# Fitting a minibinder to a charged patch on L-dopachrome isomerase

A surface crowded with lysine, arginine and acidic side chains is awkward to bind. Water already solvates these groups well, so a binder has to repay whatever hydration it strips away, through hydrogen bonds, ion pairs or close packing. This was the problem posed to a 63-residue, three-helix minibinder by a site on L-dopachrome isomerase from Salinivirgaceae. Every effect reported here comes from assessing a predicted structure of the interface, and neither the structures nor the outcomes were measured.

Target sequence: MPYFKISMNKLLSGEQKHRALKSMHQLVVEALKKPDRFVMTSIADSQAMHFGLSDDPVAFVEFKSIGLPDTKALSAAICDLIMKEFDIEPDRVYIEFVDEPRNMFGHNRTTFEK

Starting binder: SLTAEEQFRELVEEYKREHGGESPEFSAAFREISGKYRALAAQGKPDSPEAQALVDRLSNLMV

Computed backbone of the complex, before any changes:
């Protein structure tokens, strides 16, 4: 059930998006050991964004999971991915990590609550 | 509510039914955690707090 979304002000090609979505998926499964079928990745390019009143390249990341360990290591890995895929500097990346309670994450007309 | 042992059994059946072809990382983690649970159950502790913690870890892995 992990959800990994990157929003940025840069325009990306379709090829960049396809490659990056695969890299994002692989990052999630390596870090969280989750099953492929519940991993969702998303990219929103060409967004109107400022950071520090600057329109230089910038990204905002949403990273949500039921069970979310070691966010310092994840932050570093996500920043490395963003630099390699999008050439956006780590100091212009915000990441919101959310460790979700099962009852707050809906899927298939219900939640992941036991 | 289900006991840890009943929960474990359901999770193993879900794994067999729904998770074929998953990443190697997931499969390895599933085997590791389920193996630890089976060792506790073999010690006569299938519903201990430690067993429940392993079931919770396995459940969280699968979602």
């Amino acid at each position: 059930m992990p959800y990994f979304k990157i929003s940025m002000n840069k325009l990306l090609s379709g090829e960049q998006k396809h490659r990056a979505l695969k890299s994002m998926h692989q990052l999630v499964v390596e870090a969280l050991k989750k099953p492929d079928r519940f991993v969702m990745t998303s990219i929103a390019d060409s967004q109107a964004m400022h950071f520090g009143l600057s329109d230089d390249p910038v990204a905002f990341v949403e990273f949500k999971s039921i069970g979310l360990p070691d966010t310092k290591a994840l932050s570093a890995a996500i920043c490395d991915l963003i630099m390699k895929e999008f050439d956006i500097e780590p100091d212009r990346v915000y990441i919101e990590f959310v460790d979700e309670p099962r009852n707050m994450f809906g899927h298939n007309r219900t939640t992941f609550e036991k | 509510s289900l006991t840890a042992e009943e929960q474990f059994r359901e999770l193993v059946e879900e794994y067999k039914r729904e998770h074929g072809g998953e990443s190697p990382e997931f499969s390895a983690a599933f085997r590791e955690i389920s193996g630890k649970y089976r060792a506790l159950a073999a010690q006569g502790k299938p519903d201990s707090p430690e067993a429940q913690a392993l079931v919770d870890r396995l459940s969280n892995l699968m979602v």

The site centered on the target's Lys33, Lys34, Pro35, Asp36 and Arg37, flanked by Val29 and Phe38. A second patch included the target's Met1, Ile66, Arg102, Phe112 and Lys114. Each variant was built from, and compared with, the best design so far, called the template. All replacements were in the binder.

## The first loop and its neighbors

Glu22→Met/Leu61→Val was predicted to weaken binding. Glu22, in the loop after helix 1, had rested on the target's Pro35 and hydrogen-bonded to the backbone of Asp36, despite the like charge nearby. Leu61, in helix 3, had lain against the target's Lys33. The variant could not be placed reliably, and either replacement might have been responsible.

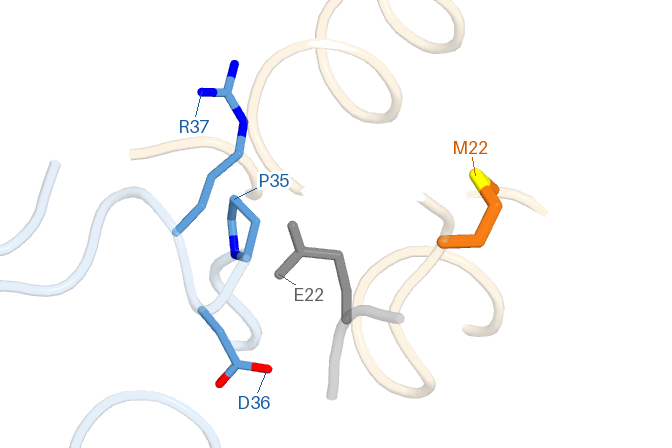
Glu22→Met laid onto the template's pose near Pro35, Asp36 and Arg37, with the old side chain gray, the new one orange and target residues blue. Dashes in these pictures mark polar contacts in a single prediction; only those that persist from model to model count as bonds in the text.

Ser23→Asn brought a predicted gain and became the template. Serine had offered only a backbone hydrogen bond to the target's Asp36. Asparagine hydrogen-bonded to both Asp36 and the backbone of Lys34, and packed against Val29 and Asp36. The binder's Glu25 also picked up a salt bridge to the target's Lys33. An amide reaches farther than a hydroxyl and has separate donor and acceptor groups, which probably suited this polar stretch.

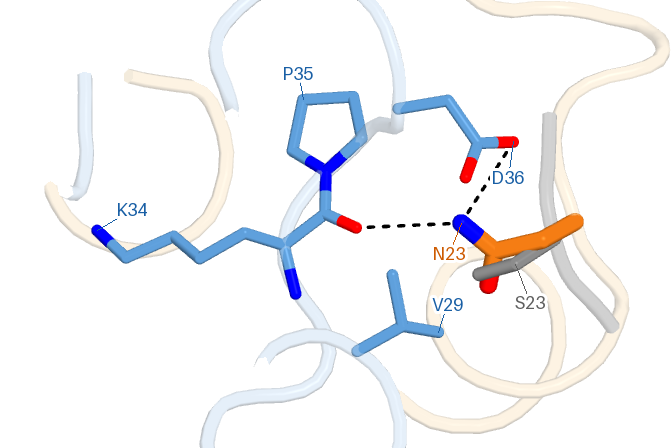
Ser23→Asn with the target's Val29, Lys34, Pro35 and Asp36.

With Glu18→Asp/Phe26→Met, predicted affinity was lower. At the end of helix 1, the shorter acid gave up a salt bridge and only grazed the target's Arg37. In helix 2, the ring of Phe26 had covered the target's Lys33, Lys34 and Pro35, whereas methionine missed Lys34. Both positions lost contact, so the cost could not be assigned to one.

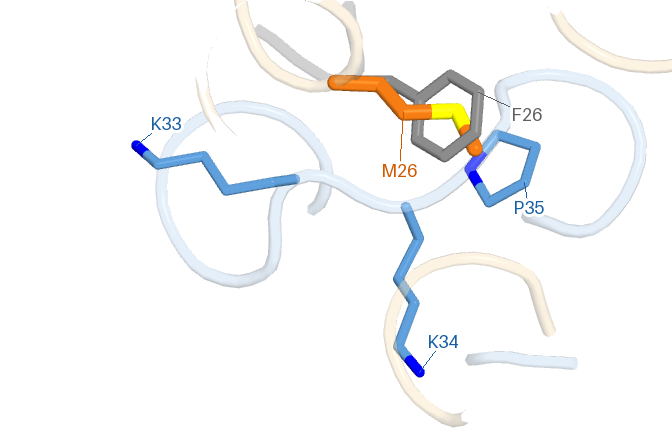
Phe26→Met against the target's Lys33, Lys34 and Pro35.

## Helix 3 and the basic residues opposite

Asn60→Glu caused a large predicted loss. Asn60 had linked the two patches, hydrogen-bonding through its backbone to the target's Lys34 and also bonding to Arg102. An acid beside arginine looks attractive, but no dependable pose emerged. Possibly the extra length or the charge did not fit where a compact, neutral amide had.

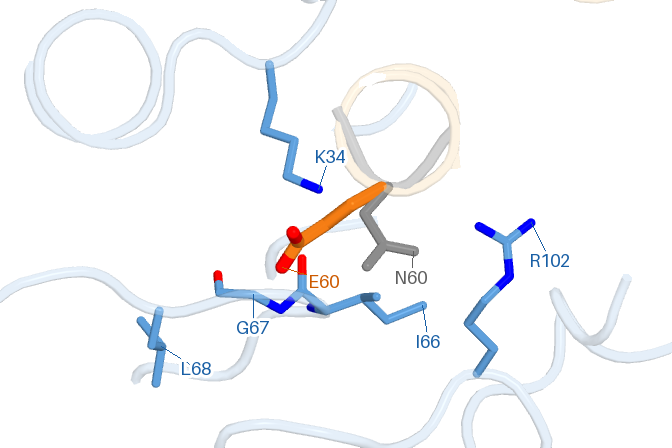
Asn60→Glu laid onto the template's pose among the target's Lys34, Ile66, Gly67, Leu68 and Arg102.

Asn23→Asp/Asn60→Arg was predicted to diminish binding sharply, and the binder's position became uncertain. Aspartate lacks the side-chain donor of Asn23 and would put a negative charge beside the target's Asp36. Arginine at 60 would bring bulk and positive charge toward the target's Arg102. Either could plausibly have disrupted the interface.

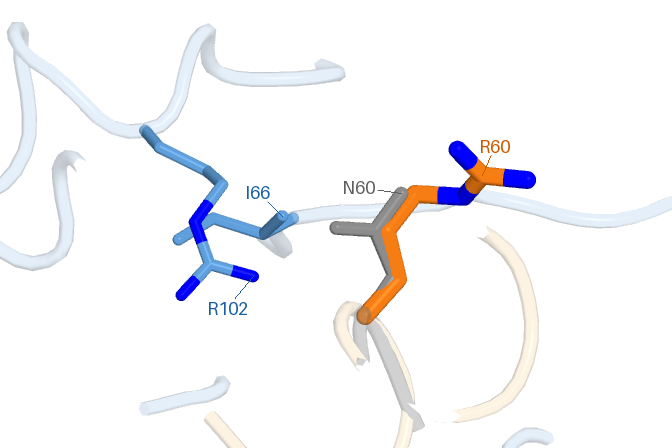
Asn60→Arg laid onto the template's pose near the target's Ile66 and Arg102.

For Leu61→Ala, the result was a predicted loss, with no convincing arrangement of the complex. Leucine had packed against the target's Lys33. Lysine carries a long hydrocarbon stem beneath its charge, and alanine was probably too small to cover it. The earlier variant with the shorter valine here was consistent with that reading.

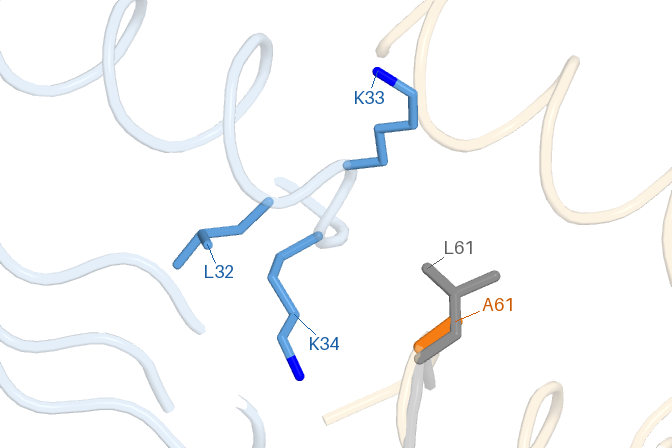
Leu61→Ala beside the target's Leu32, Lys33 and Lys34.

## Acidic side chains around the interface

Glu22→Arg lowered predicted affinity. In this template, Glu22 sat close to the like-charged Asp36 of the target, so reversing the charge might have been expected to help. Instead, the binding mode was left unresolved. The target's neighboring Arg37 may have repelled the new cation, although the contacts did not settle the cause.

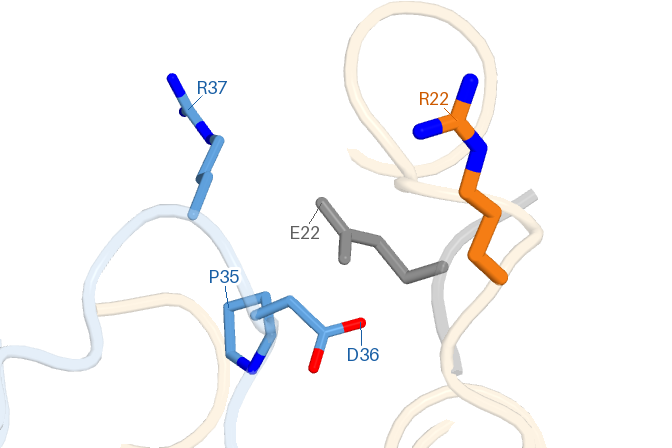
Glu22→Arg laid onto the template's pose by the target's Pro35, Asp36 and Arg37.

Glu18→Gly left predicted affinity essentially unchanged, and the template stayed. The salt bridge to the target's Arg37 disappeared, as did packing between the binder's Val63 and the target's Arg102. The ion pair evidently contributed little, perhaps because water served both charges about as well.

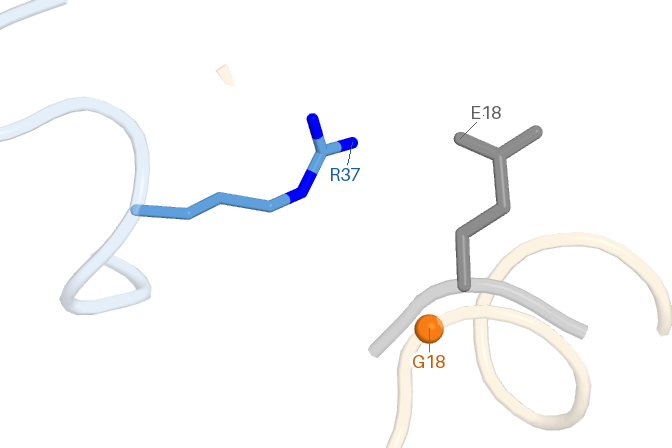
Glu18→Gly opposite the target's Arg37.

Glu25→Asp/Asp56→Leu was predicted to weaken binding greatly. Glu25, in helix 2, had lain across the target's Val29, Glu30 and Lys33, forming a salt bridge with the lysine. Asp56, in helix 3, had paired with the target's Lys114. One replacement shortened an acid and the other removed one, and the resulting pose was too uncertain to interpret.

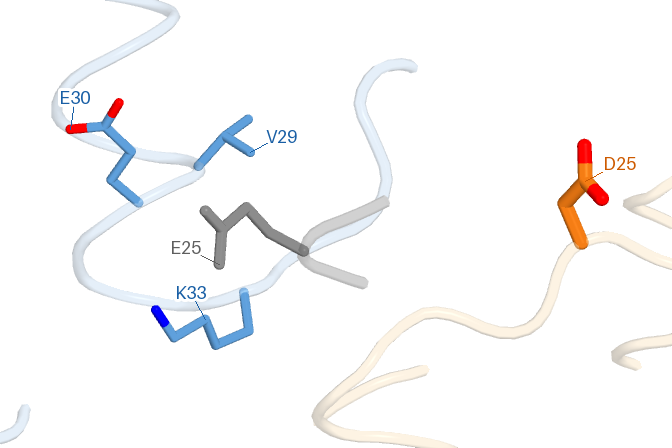
Glu25→Asp laid onto the template's pose near the target's Val29, Glu30 and Lys33.

Glu18→Tyr/Asn60→Gly produced a steep predicted loss, without a well-defined complex. Tyrosine could not reproduce the ion pair with the target's Arg37, while glycine removed the amide facing Arg102 and may have loosened helix 3. Since position 18 had tolerated glycine, suspicion fell on position 60, but a clash from tyrosine could not be excluded.

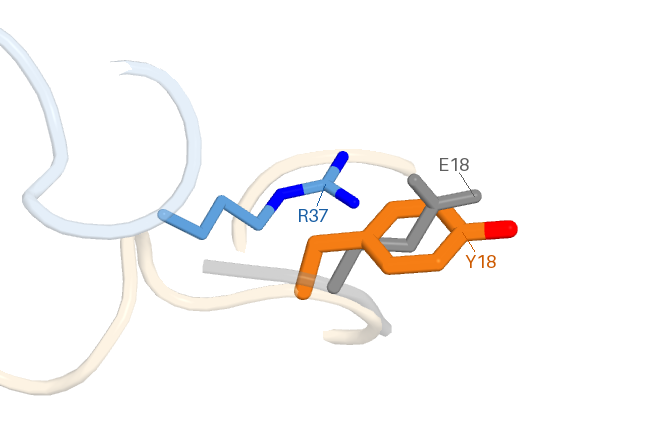
Glu18→Tyr laid onto the template's pose next to the target's Arg37.

## The surface from Val29 to Phe38

With Glu25→Asp alone, predicted affinity was lower. Aspartate still touched the target's Lys33 but lost the salt bridge and no longer reached Val29 or Glu30. The binder's Val63 also slipped off the target's Arg102. Keeping the charge was therefore not enough. The drop was smaller than for Glu25→Asp/Asp56→Leu, suggesting that leucine at 56 had carried its own cost.

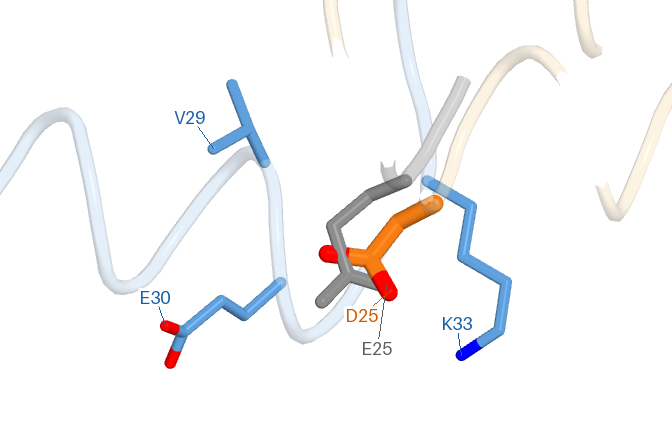
Glu25→Asp with the target's Val29, Glu30 and Lys33.

His19→Phe/Glu25→Val was predicted to boost binding, and both replacements were carried forward. His19, in the first loop, had packed on the target's Pro35 and Arg37, and phenylalanine added Phe38 to those contacts. Valine gave up the salt bridge and the contact with Glu30 but, unlike aspartate, stayed against both Val29 and Lys33. The backbone of the binder's Glu18 also gained a hydrogen bond to Arg37. Better nonpolar packing was a likely explanation, though neither replacement could be credited alone.

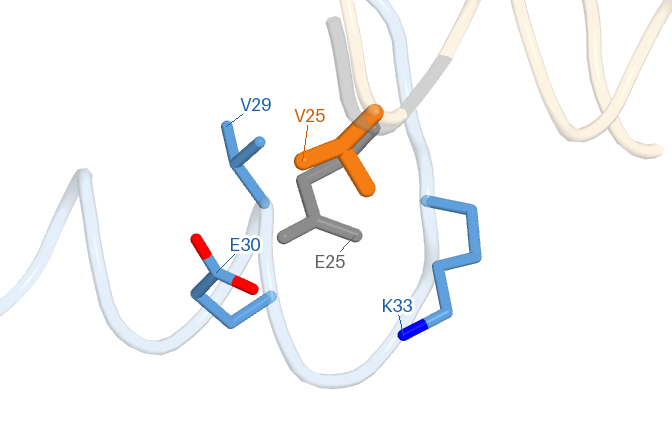
Glu25→Val facing the target's Val29, Glu30 and Lys33.

Asn23→Lys/Met62→Tyr gave a much lower predicted affinity, and the binder found no trustworthy placement. Lysine could in principle pair with the target's Asp36, but its long chain was unlikely to reproduce asparagine's bonds to that residue and the Lys34 backbone. Met62, in helix 3, had only brushed the target's Phe38, and tyrosine added bulk there. Their separate effects remained unknown.

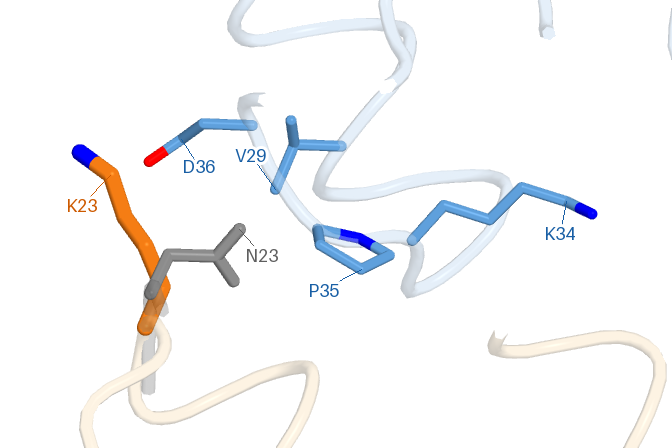
Asn23→Lys with the target's Val29, Lys34, Pro35 and Asp36.

## The periphery

Gln43→Glu made no appreciable difference to predicted binding and was not kept. Neither side chain at this helix 2 position held a lasting contact with the target, so the added charge had no obvious partner.

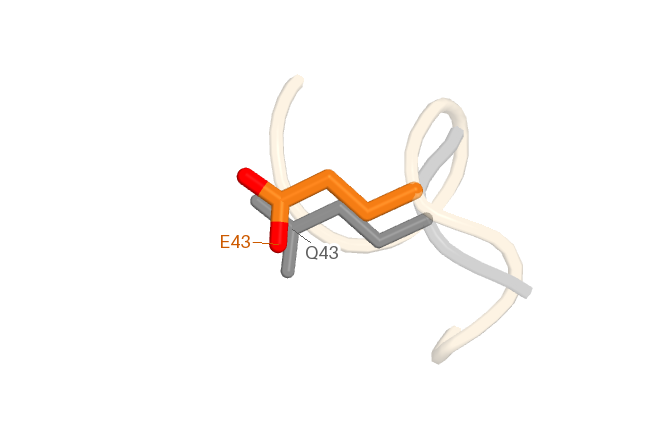
Gln43→Glu, with no target residue near enough to be drawn.

Asp56→Thr/Met62→Phe led to a large predicted loss. Asp56 no longer had a stable target contact in this template, and threonine made none. Phenylalanine, like methionine, just skimmed the target's Phe38. Elsewhere, the binder's Glu22 gained a salt bridge to Arg37 but lost its packing on Asp36 and its hydrogen bond to the Arg37 backbone. The binder's Ser59 also lost its backbone bond to Arg102. The local contacts did not explain the drop, which may have reflected a shift of the whole binder.

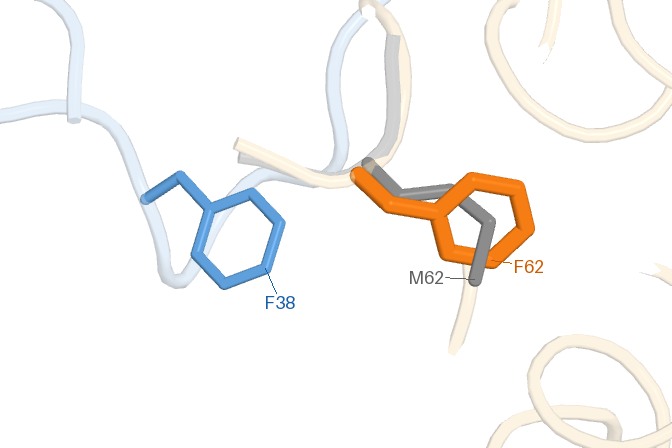
Met62→Phe near the target's Phe38.

Asp47→Asn was neutral for predicted affinity, leaving the template as it was. This position, in the loop between helices 2 and 3, did not engage the target with or without its charge.

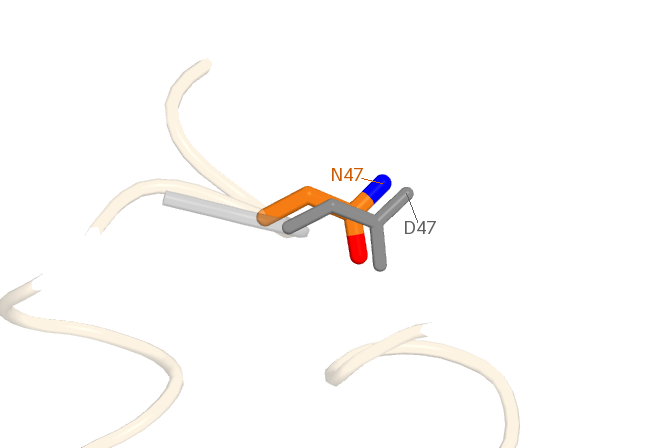
Asp47→Asn, with no target residue within drawing distance.

## The rings around Pro35

Glu18→Asp/Phe19→Tyr was predicted to strengthen binding and became the template. Aspartate dropped the salt bridge to the target's Arg37 but kept the backbone hydrogen bond. Tyrosine packed on the target's Pro35, Arg37 and Phe38, as phenylalanine had. No new contact accounted for the gain, and the two replacements could not be separated. The result did hint that Phe26→Met had been the costly half of Glu18→Asp/Phe26→Met.

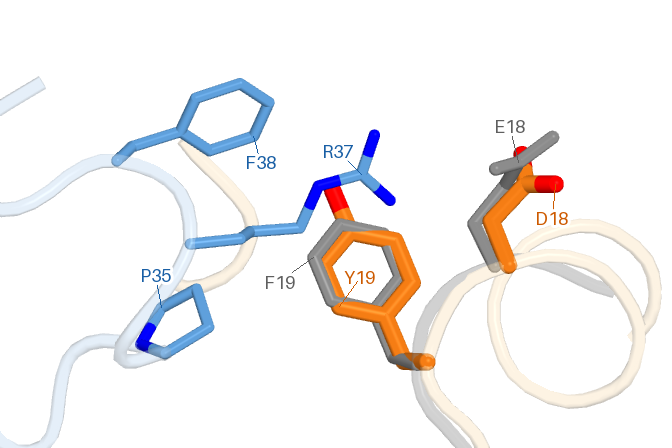
Phe19→Tyr and Glu18→Asp with the target's Pro35, Arg37 and Phe38.

For Phe26→Gln/Leu61→Ala, predicted affinity was far lower, and the model could not settle on a pose. Both original side chains had packed on the target's Lys33, with Phe26 also covering Lys34 and Pro35. Leu61→Ala alone had cost less in an earlier template, so exchanging the ring for a polar amide probably added to the damage.

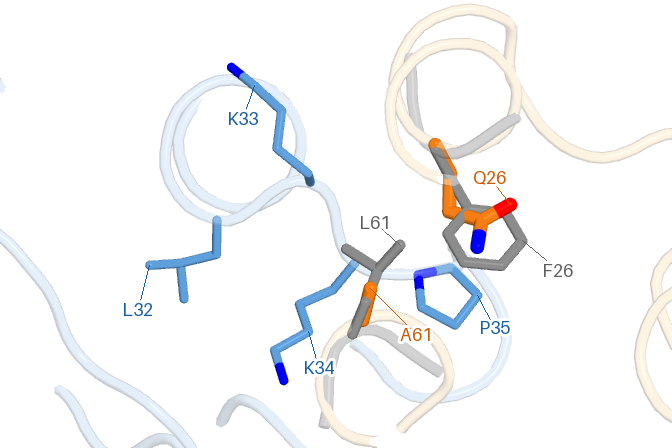
Phe26→Gln and Leu61→Ala around the target's Leu32, Lys33, Lys34 and Pro35.

## What this target wants

The best design carried Glu18→Asp/His19→Tyr/Ser23→Asn/Glu25→Val. Its predicted affinity was far higher than that of the starting binder, and its interface was modelled with confidence.

Final binder: SLTAEEQFRELVEEYKRDYGGENPVFSAAFREISGKYRALAAQGKPDSPEAQALVDRLSNLMV

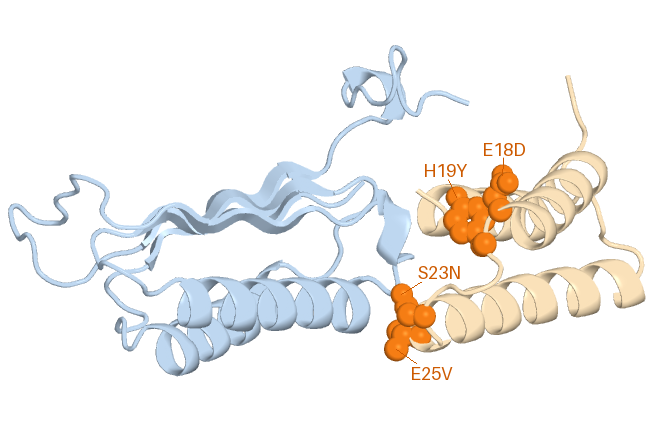
The final complex, with the target pale blue, the binder pale orange and the side chains that differ from the start as orange spheres.

The predictions favor nonpolar cover for this charged surface. That means aromatic rings at binder positions 19 and 26 around the target's Pro35, with the first reaching Phe38 and the second spanning Lys33 and Lys34. Val25, Ala29 and Leu61 complete the packing on the target's Lys33. Salt bridges appear less important, since the final design had none.

They also favor compact, neutral amides at binder positions 23 and 60, the first bonding to the target's Asp36 and Lys34 backbone, the second to Arg102. Glu22 is worth keeping for its bonds to the target's backbone. Ser59 and Val63, never varied, help hold the second patch, with Ser59 bonding to Arg102 and Val63 meeting Met1, Ile66, Arg102 and Phe112.

The predictions argue against a smaller side chain at 61, aspartate at 25, arginine at 22 and glutamate at 60. On weaker evidence from paired replacements, they also discourage charges at 23, losing the ring at 26, replacing Asp56 and putting an aromatic at 62. Position 18 tolerated small side chains, while the replacements at 43 and 47 made little difference.